The target was an S23 ribosomal protein from Bacteria candidate phyla: MFDFEQFPVYQKSEHYYAQALKILSNPKIDKNLKDQLKRASLSIVLNIAEGAGKYAKNDKKNFYVISKGSVNECVAILRILKIEGLIAEESFKVCYDLLLEIAKMLSGLINSMIQGDNRK

The starting design was an 83-residue minibinder: MSKEEELEDKRMNLLMYIYQLLGLIGALFGENPEDKAFKAEVKKLGKKADKSDDLEEIRAIKEEIKRRYLEQKEKVKAREAAQ

Structure prediction before any mutation:
Amino acid sequence: MFDFEQFPVYQKSEHYYAQALKILSNPKIDKNLKDQLKRASLSIVLNIAEGAGKYAKNDKKNFYVISKGSVNECVAILRILKIEGLIAEESFKVCYDLLLEIAKMLSGLINSMIQGDNRK
Amino acid sequence: MSKEEELEDKRMNLLMYIYQLLGLIGALFGENPEDKAFKAEVKKLGKKADKSDDLEEIRAIKEEIKRRYLEQKEKVKAREAAQ
Repeated sequence: MFDFEQFPVYQKSEHYYAQALKILSNPKIDKNLKDQLKRASLSIVLNIAEGAGKYAKNDKKNFYVISKGSVNECVAILRILKIEGLIAEESFKVCYDLLLEIAKMLSGLINSMIQGDNRK
Repeated sequence: MSKEEELEDKRMNLLMYIYQLLGLIGALFGENPEDKAFKAEVKKLGKKADKSDDLEEIRAIKEEIKRRYLEQKEKVKAREAAQ
């Protein structure tokens, strides 16, 4: 087992991805929104894994920042799907709660790498 | 990979686990005195781990933060259920 597979944020991102796939199975969702959601959801997972594999703190930080941006993108797309009535409230809440926890864990990682002497 | 690089990789992996918990703890617990005291103690543990070169010390701190997180989570759950 690779070390990053034991990271809570990585495991949570895989759990979120599985939930996103259920949403992506809805044929009524616009193809462009499906493609964007899938791409952003996968980006969360892959950037966590890639950041974990870097040795330099600044390199790790850059990948975790990209992953956090993808979290925000997923939230925005899910809110649009909710507005269009294309996802159930329960499905939205499950995904939203997972994404919120992922974002907070990523913030912990990012903040630890920029420290107080290097404000961003 | 040299032995020095291996040890630093292991140290960083332990610290990364701790940083994820610190981020989560900072956001999930409130501003009442008990939760503020909890956050402050965990932050001190995180600082101790960040300064440490002893893998076993860092691992012990990781487990202590995990234990305290789970314990505080249960306290908050019980507190909210009583309201």

The binder's first helix lay across a mostly helical site, where the target's hydrophobic F7, P8, V9, M105, L109 and M113 were bordered by charged D3, K57, K60, E101 and K104. Each candidate was built from the best design so far, the template, and compared with it. All structures and binding effects here were computed, and none was tested experimentally.

M12I and Y19L on the binder sent predicted binding down relative to the template. Binder M12 had rested against target K57, and Y19 against target L109 and S112. Both replacements were hydrophobic but had less reach, which may have mattered, although the candidate could not be placed reliably enough to tell.

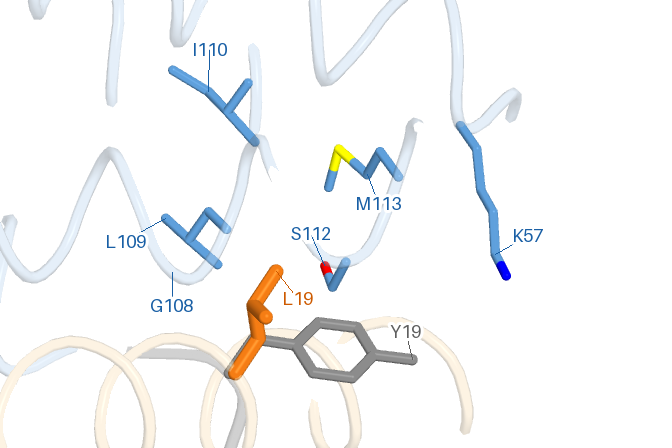
Y19L laid onto the template's pose near target L109 and S112, with the old side chain gray, the new one orange and target residues blue. Only one of the repeated predictions is pictured each time, with dashes for its possible hydrogen bonds; the text goes by what most predictions agree on, which may be fewer bonds.

For M16K with Y17F, the takeaway was that modeled binding deteriorated. Binder M16 had nestled among target F7, K60, Y64, L109 and M113, while Y17 leaned on target P8. The new pose was uncertain, but lysine plausibly brought an unwelcome positive charge close to target K60. Y17F removed only a hydroxyl.

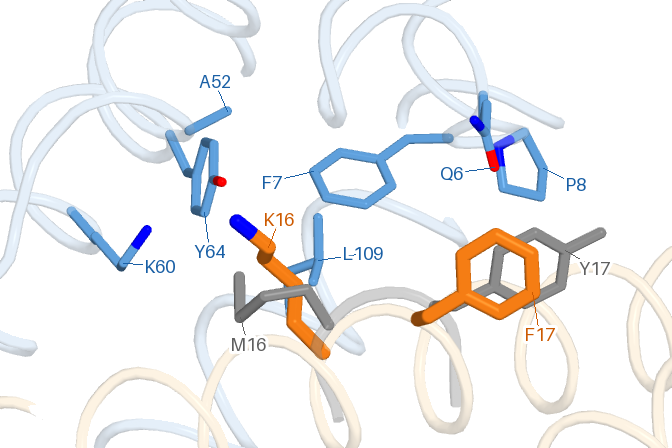
M16K and Y17F with target F7, P8, K60 and Y64.

In the Y19V, Q20A, G23M candidate, predicted recognition of the target was poorer than in the template. Binder Q20 had packed against target F7, V9, M105 and L109 and hydrogen-bonded to the V9 backbone, a bond alanine's side chain cannot make. Valine shortened position 19, and methionine added bulk where glycine had grazed target K104 and G108. No dependable pose emerged to separate these effects.

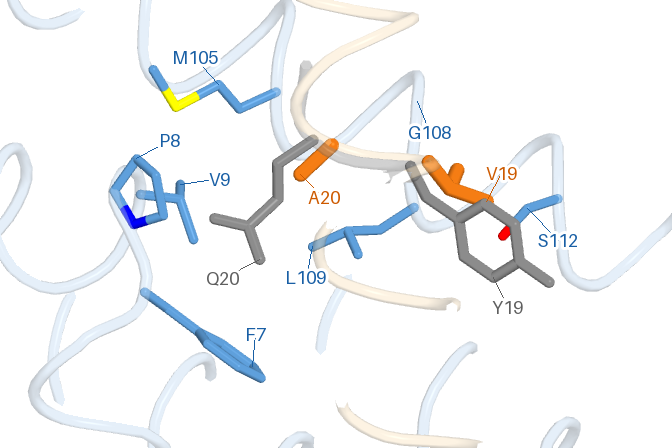
Q20A and Y19V laid onto the template's pose near target V9, M105, L109 and S112.

With N13L and L24E, the computed interaction was weakened. Leucine could not keep binder N13's hydrogen bond to target D3. Binder L24 had covered target E101 and M105, so glutamate there risked repulsion from E101, though the new contacts were unresolved.

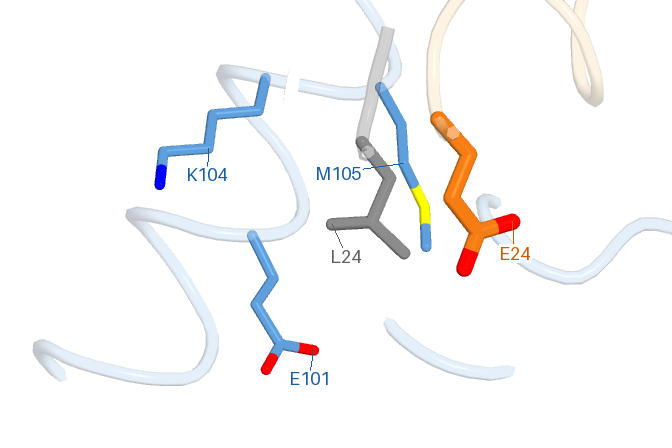
L24E with target E101, K104 and M105.

Taking the template as the baseline, N13V and Q20I lowered predicted affinity. Both substitutions replaced hydrogen-bonding amides with branched hydrocarbons, and the modeled placement became unreliable. Isoleucine might have suited the hydrophobic surroundings of position 20, but it offered nothing to the backbone of target V9.

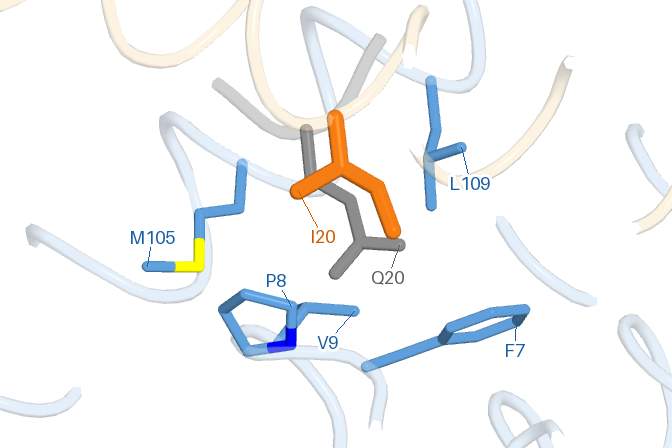
Q20I with target F7, V9, M105 and L109.

M1K, Q20I and L24F moved expected binding down. Binder M1, in a loop, had made no lasting target contact. The position 20 amide was again missing, and a rigid ring replaced the leucine against target E101 and M105. With the pose in doubt, no single cause could be assigned.

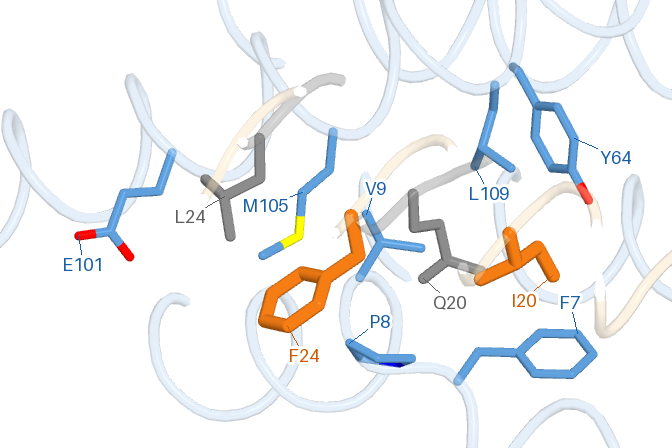
Q20I and L24F with target V9, E101 and M105.

The verdict on Q20E, L24M and D50L was that predicted binding deteriorated, with no trustworthy pose. Glutamate has glutamine's shape but normally cannot donate a hydrogen bond, and burying its charge near target M105 and L109 would probably be costly. L24M was conservative, and D50, on the binder's second helix, had not steadily touched the target.

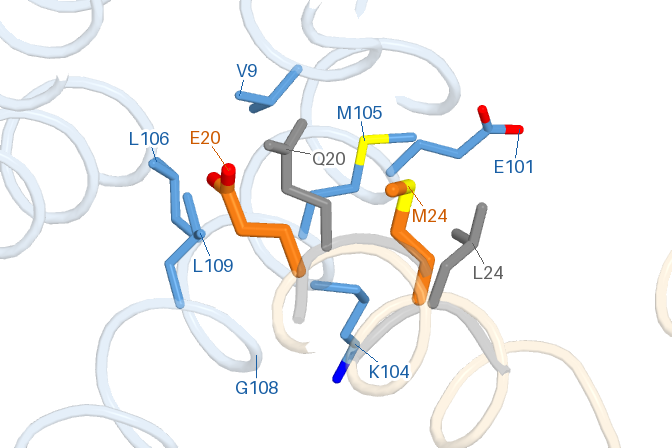
Q20E and L24M laid onto the template's pose near target V9, E101, M105 and L109.

In the M16S, Y17L candidate, modeled recognition fell below the template's. Serine was probably too short to fill methionine's place between target F7 and M113, and leucine removed the ring that had met target P8. The model could not settle where either ended up.

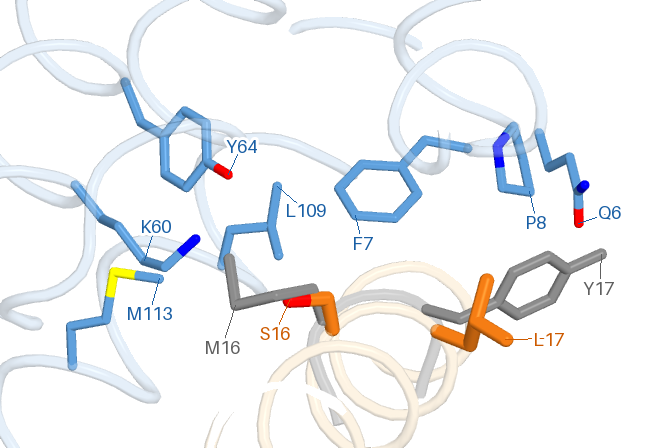
M16S and Y17L with target F7, P8, L109 and M113.

With M16L, Y19H and G23K, the predicted interaction was weakened and its geometry unclear. Leucine lacked methionine's reach, histidine offered target L109 a smaller, more polar ring, and lysine placed a positive charge near target K104. Any of these could have contributed.

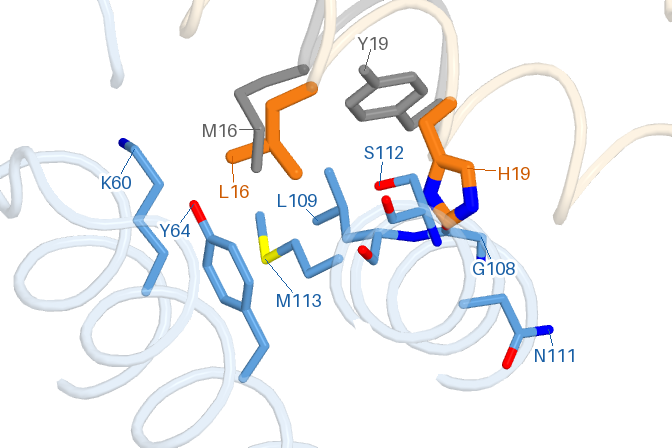
M16L and Y19H laid onto the template's pose near target K60, Y64, L109 and S112.

Against the template, M12F and D50L reduced computed affinity. An aromatic ring may have fitted against target K57 less readily than flexible methionine did, but no credible pose showed this, and D50L could not be excluded. The starting design remained the template.

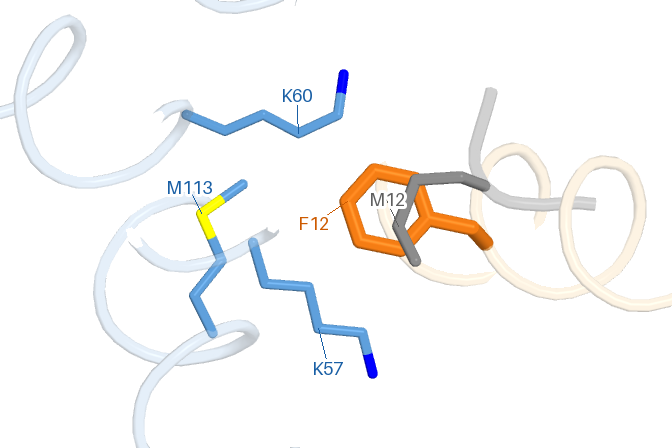
M12F with target K57, K60 and M113.

D9F and M16E drove predicted binding sharply up. Binder D9 had sat near the like-charged target D3, whereas F9 packed on target G53 and Y55. Binder E16 kept methionine's packing against target F7, K60, L109 and M113, while forming a salt bridge with K60 and a hydrogen bond to Y64. Binder D50 also came to rest on target N118.

Glutamate apparently combined reach with a complementary charge, which lysine, serine and leucine had not offered. Relief of repulsion at position 9 could have mattered as much, since neither substitution was tried alone. Both were carried forward in the new template.

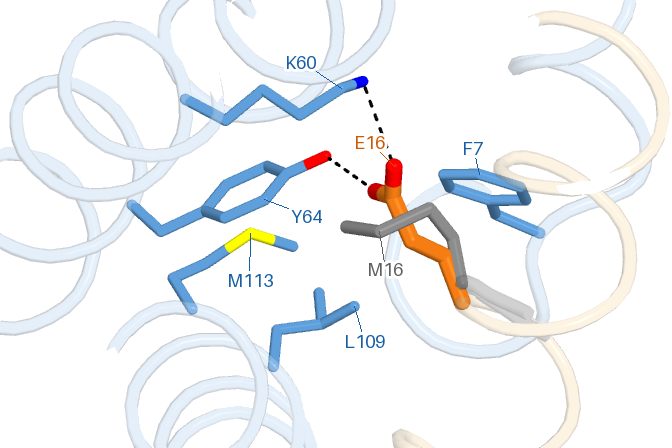
M16E with target F7, K60, Y64, L109 and M113.

For M1L, Q20D and D53S, modeled binding deteriorated greatly. In the new template, binder M1 touched target Y55, and the binder's loop residue D53 formed a salt bridge with target R119. Serine removed that charge, while aspartate put a short, charged side chain in place of the glutamine that bonded to target V9. The resulting arrangement could not be determined.

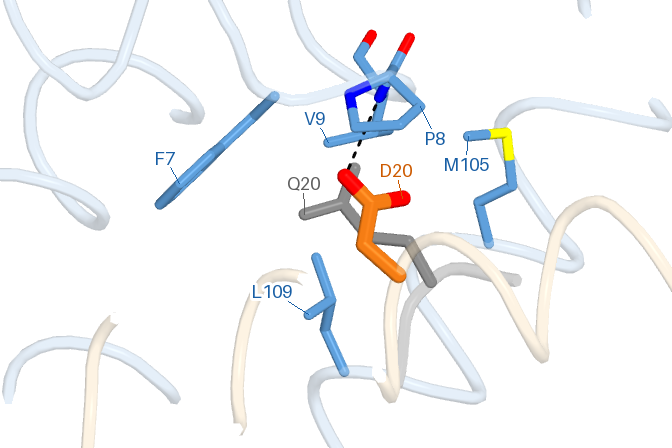
Q20D with target F7, V9, M105 and L109.

In the E5D, M12Y candidate, predicted recognition was far poorer than in the template. Binder position 5 made no persistent target contact before or after. M12 had lain against target K60, but Y12 packed on K57 instead, and binder F9 lost its contact with target G53. The bulky ring may have disturbed the neighboring packing.

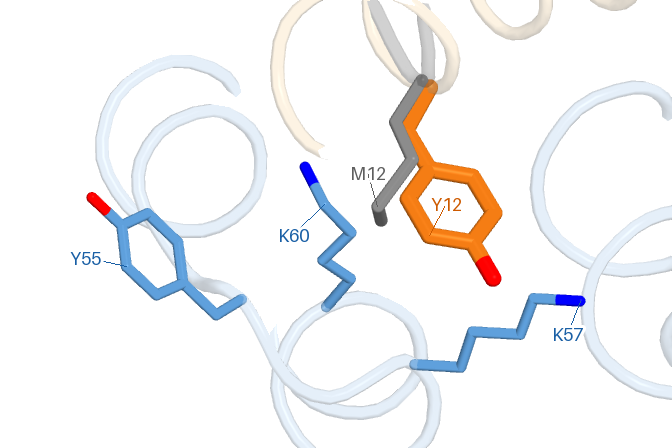
M12Y with target Y55, K57 and K60.

With R11K, L21A and L24E, the computed interaction was greatly weakened and no convincing pose remained. Binder R11 had packed on target R119 despite their like charges, and L21 had only brushed target P8. L24E again put an acid beside target E101, a reasonable suspect although it was never isolated.

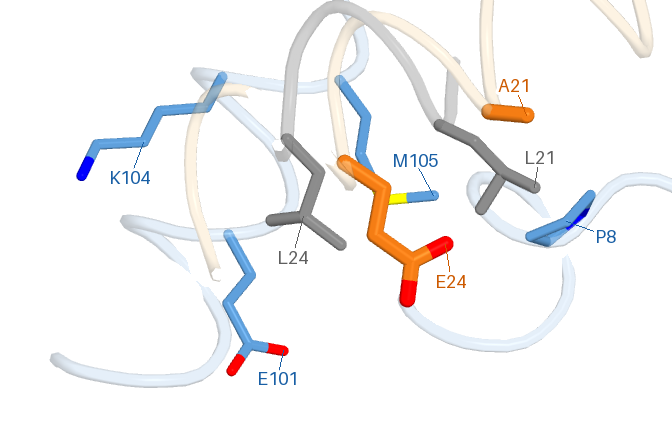
L24E and L21A with target P8, E101 and M105.

Relative to the template, M1W, M12R and L24M lowered predicted affinity substantially. Binder W1 did not hold methionine's contact with target Y55. R12 gave up packing on target K60 and only skimmed K57, perhaps repelled by both lysines. M24 kept target M105 but lost E101. The losses extended to binder F9's packing on target Y55, and to both E8's salt bridge and R11's packing with target R119.

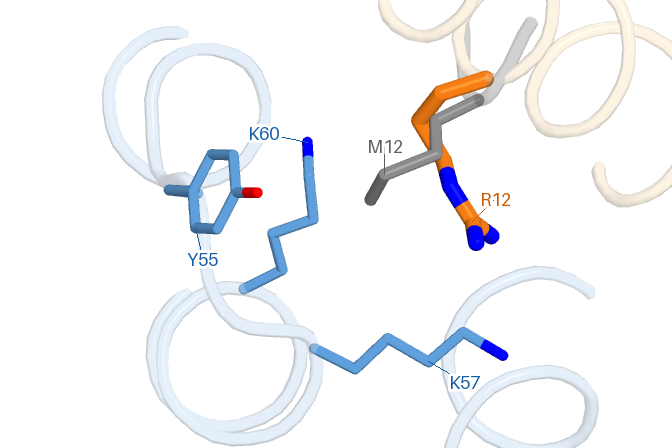
M12R with target Y55, K57 and K60.

N13L, L28H and F38A moved predicted binding up. Binder L13 gave up the hydrogen bond to target D3 but kept packing there and reached target F7. Binder H28 hydrogen-bonded to target E101, where leucine had made no steady contact. Position 38, on the second helix, did not engage the target in either form. N13L had earlier fared poorly alongside L24E, suggesting that its partner or the older template was responsible then. All three substitutions were kept.

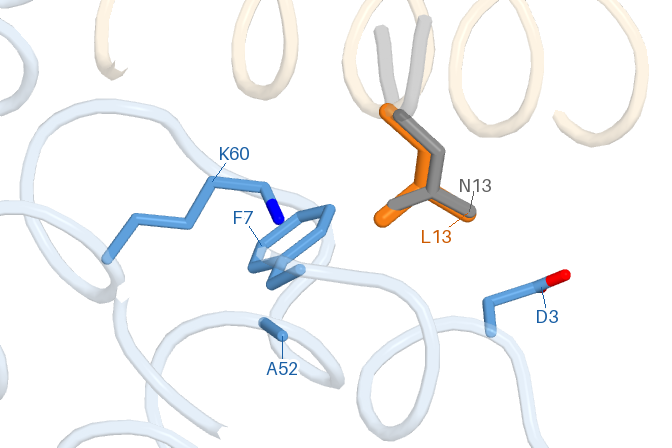
N13L with target D3, F7, A52 and K60.

This candidate was the best overall. It carried D9F, N13L, M16E, L28H and F38A, had a confidently modeled interface, and was predicted to bind far better than the starting design: MSKEEELEFKRMLLLEYIYQLLGLIGAHFGENPEDKAAKAEVKKLGKKADKSDDLEEIRAIKEEIKRRYLEQKEKVKAREAAQ

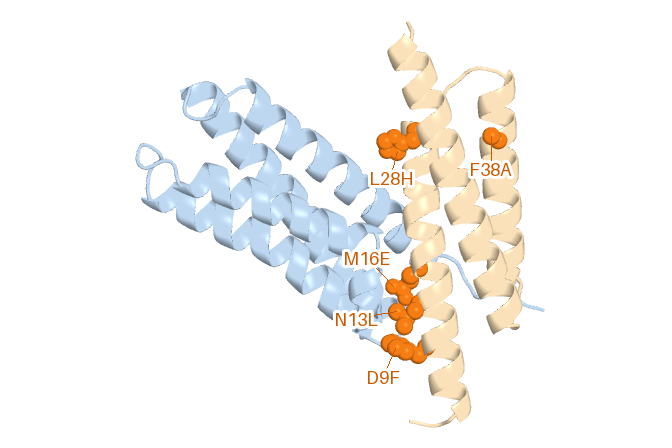
The final complex, with the target pale blue, the binder pale orange and side chains that differ from the start shown as orange spheres.

The predictions favored a binder helix that covered the target's hydrophobic patch and met its polar groups with matching partners. At the center, binder position 16 suited glutamate, reaching target K60 and Y64, and position 20 suited glutamine, packing while bonding to the target's V9 backbone. Around them, the preferred binder had aromatic F9 against target G53 and Y55, flexible M12 by the target's lysines, L13 on F7, Y17 on P8, Y19 on L109 and S112, and L24 on M105. At the edges, binder H28 paired with target E101, E8 with R119, and D50 with N118.

The models argued against like charges, such as an acid at binder position 9 or 24 or a base at 12 or 16. They also disfavored candidates that replaced M12 or Q20, shrank Y19 or enlarged G23. Because substitutions always came in groups, these preferences were firmer for the combinations than for any single residue.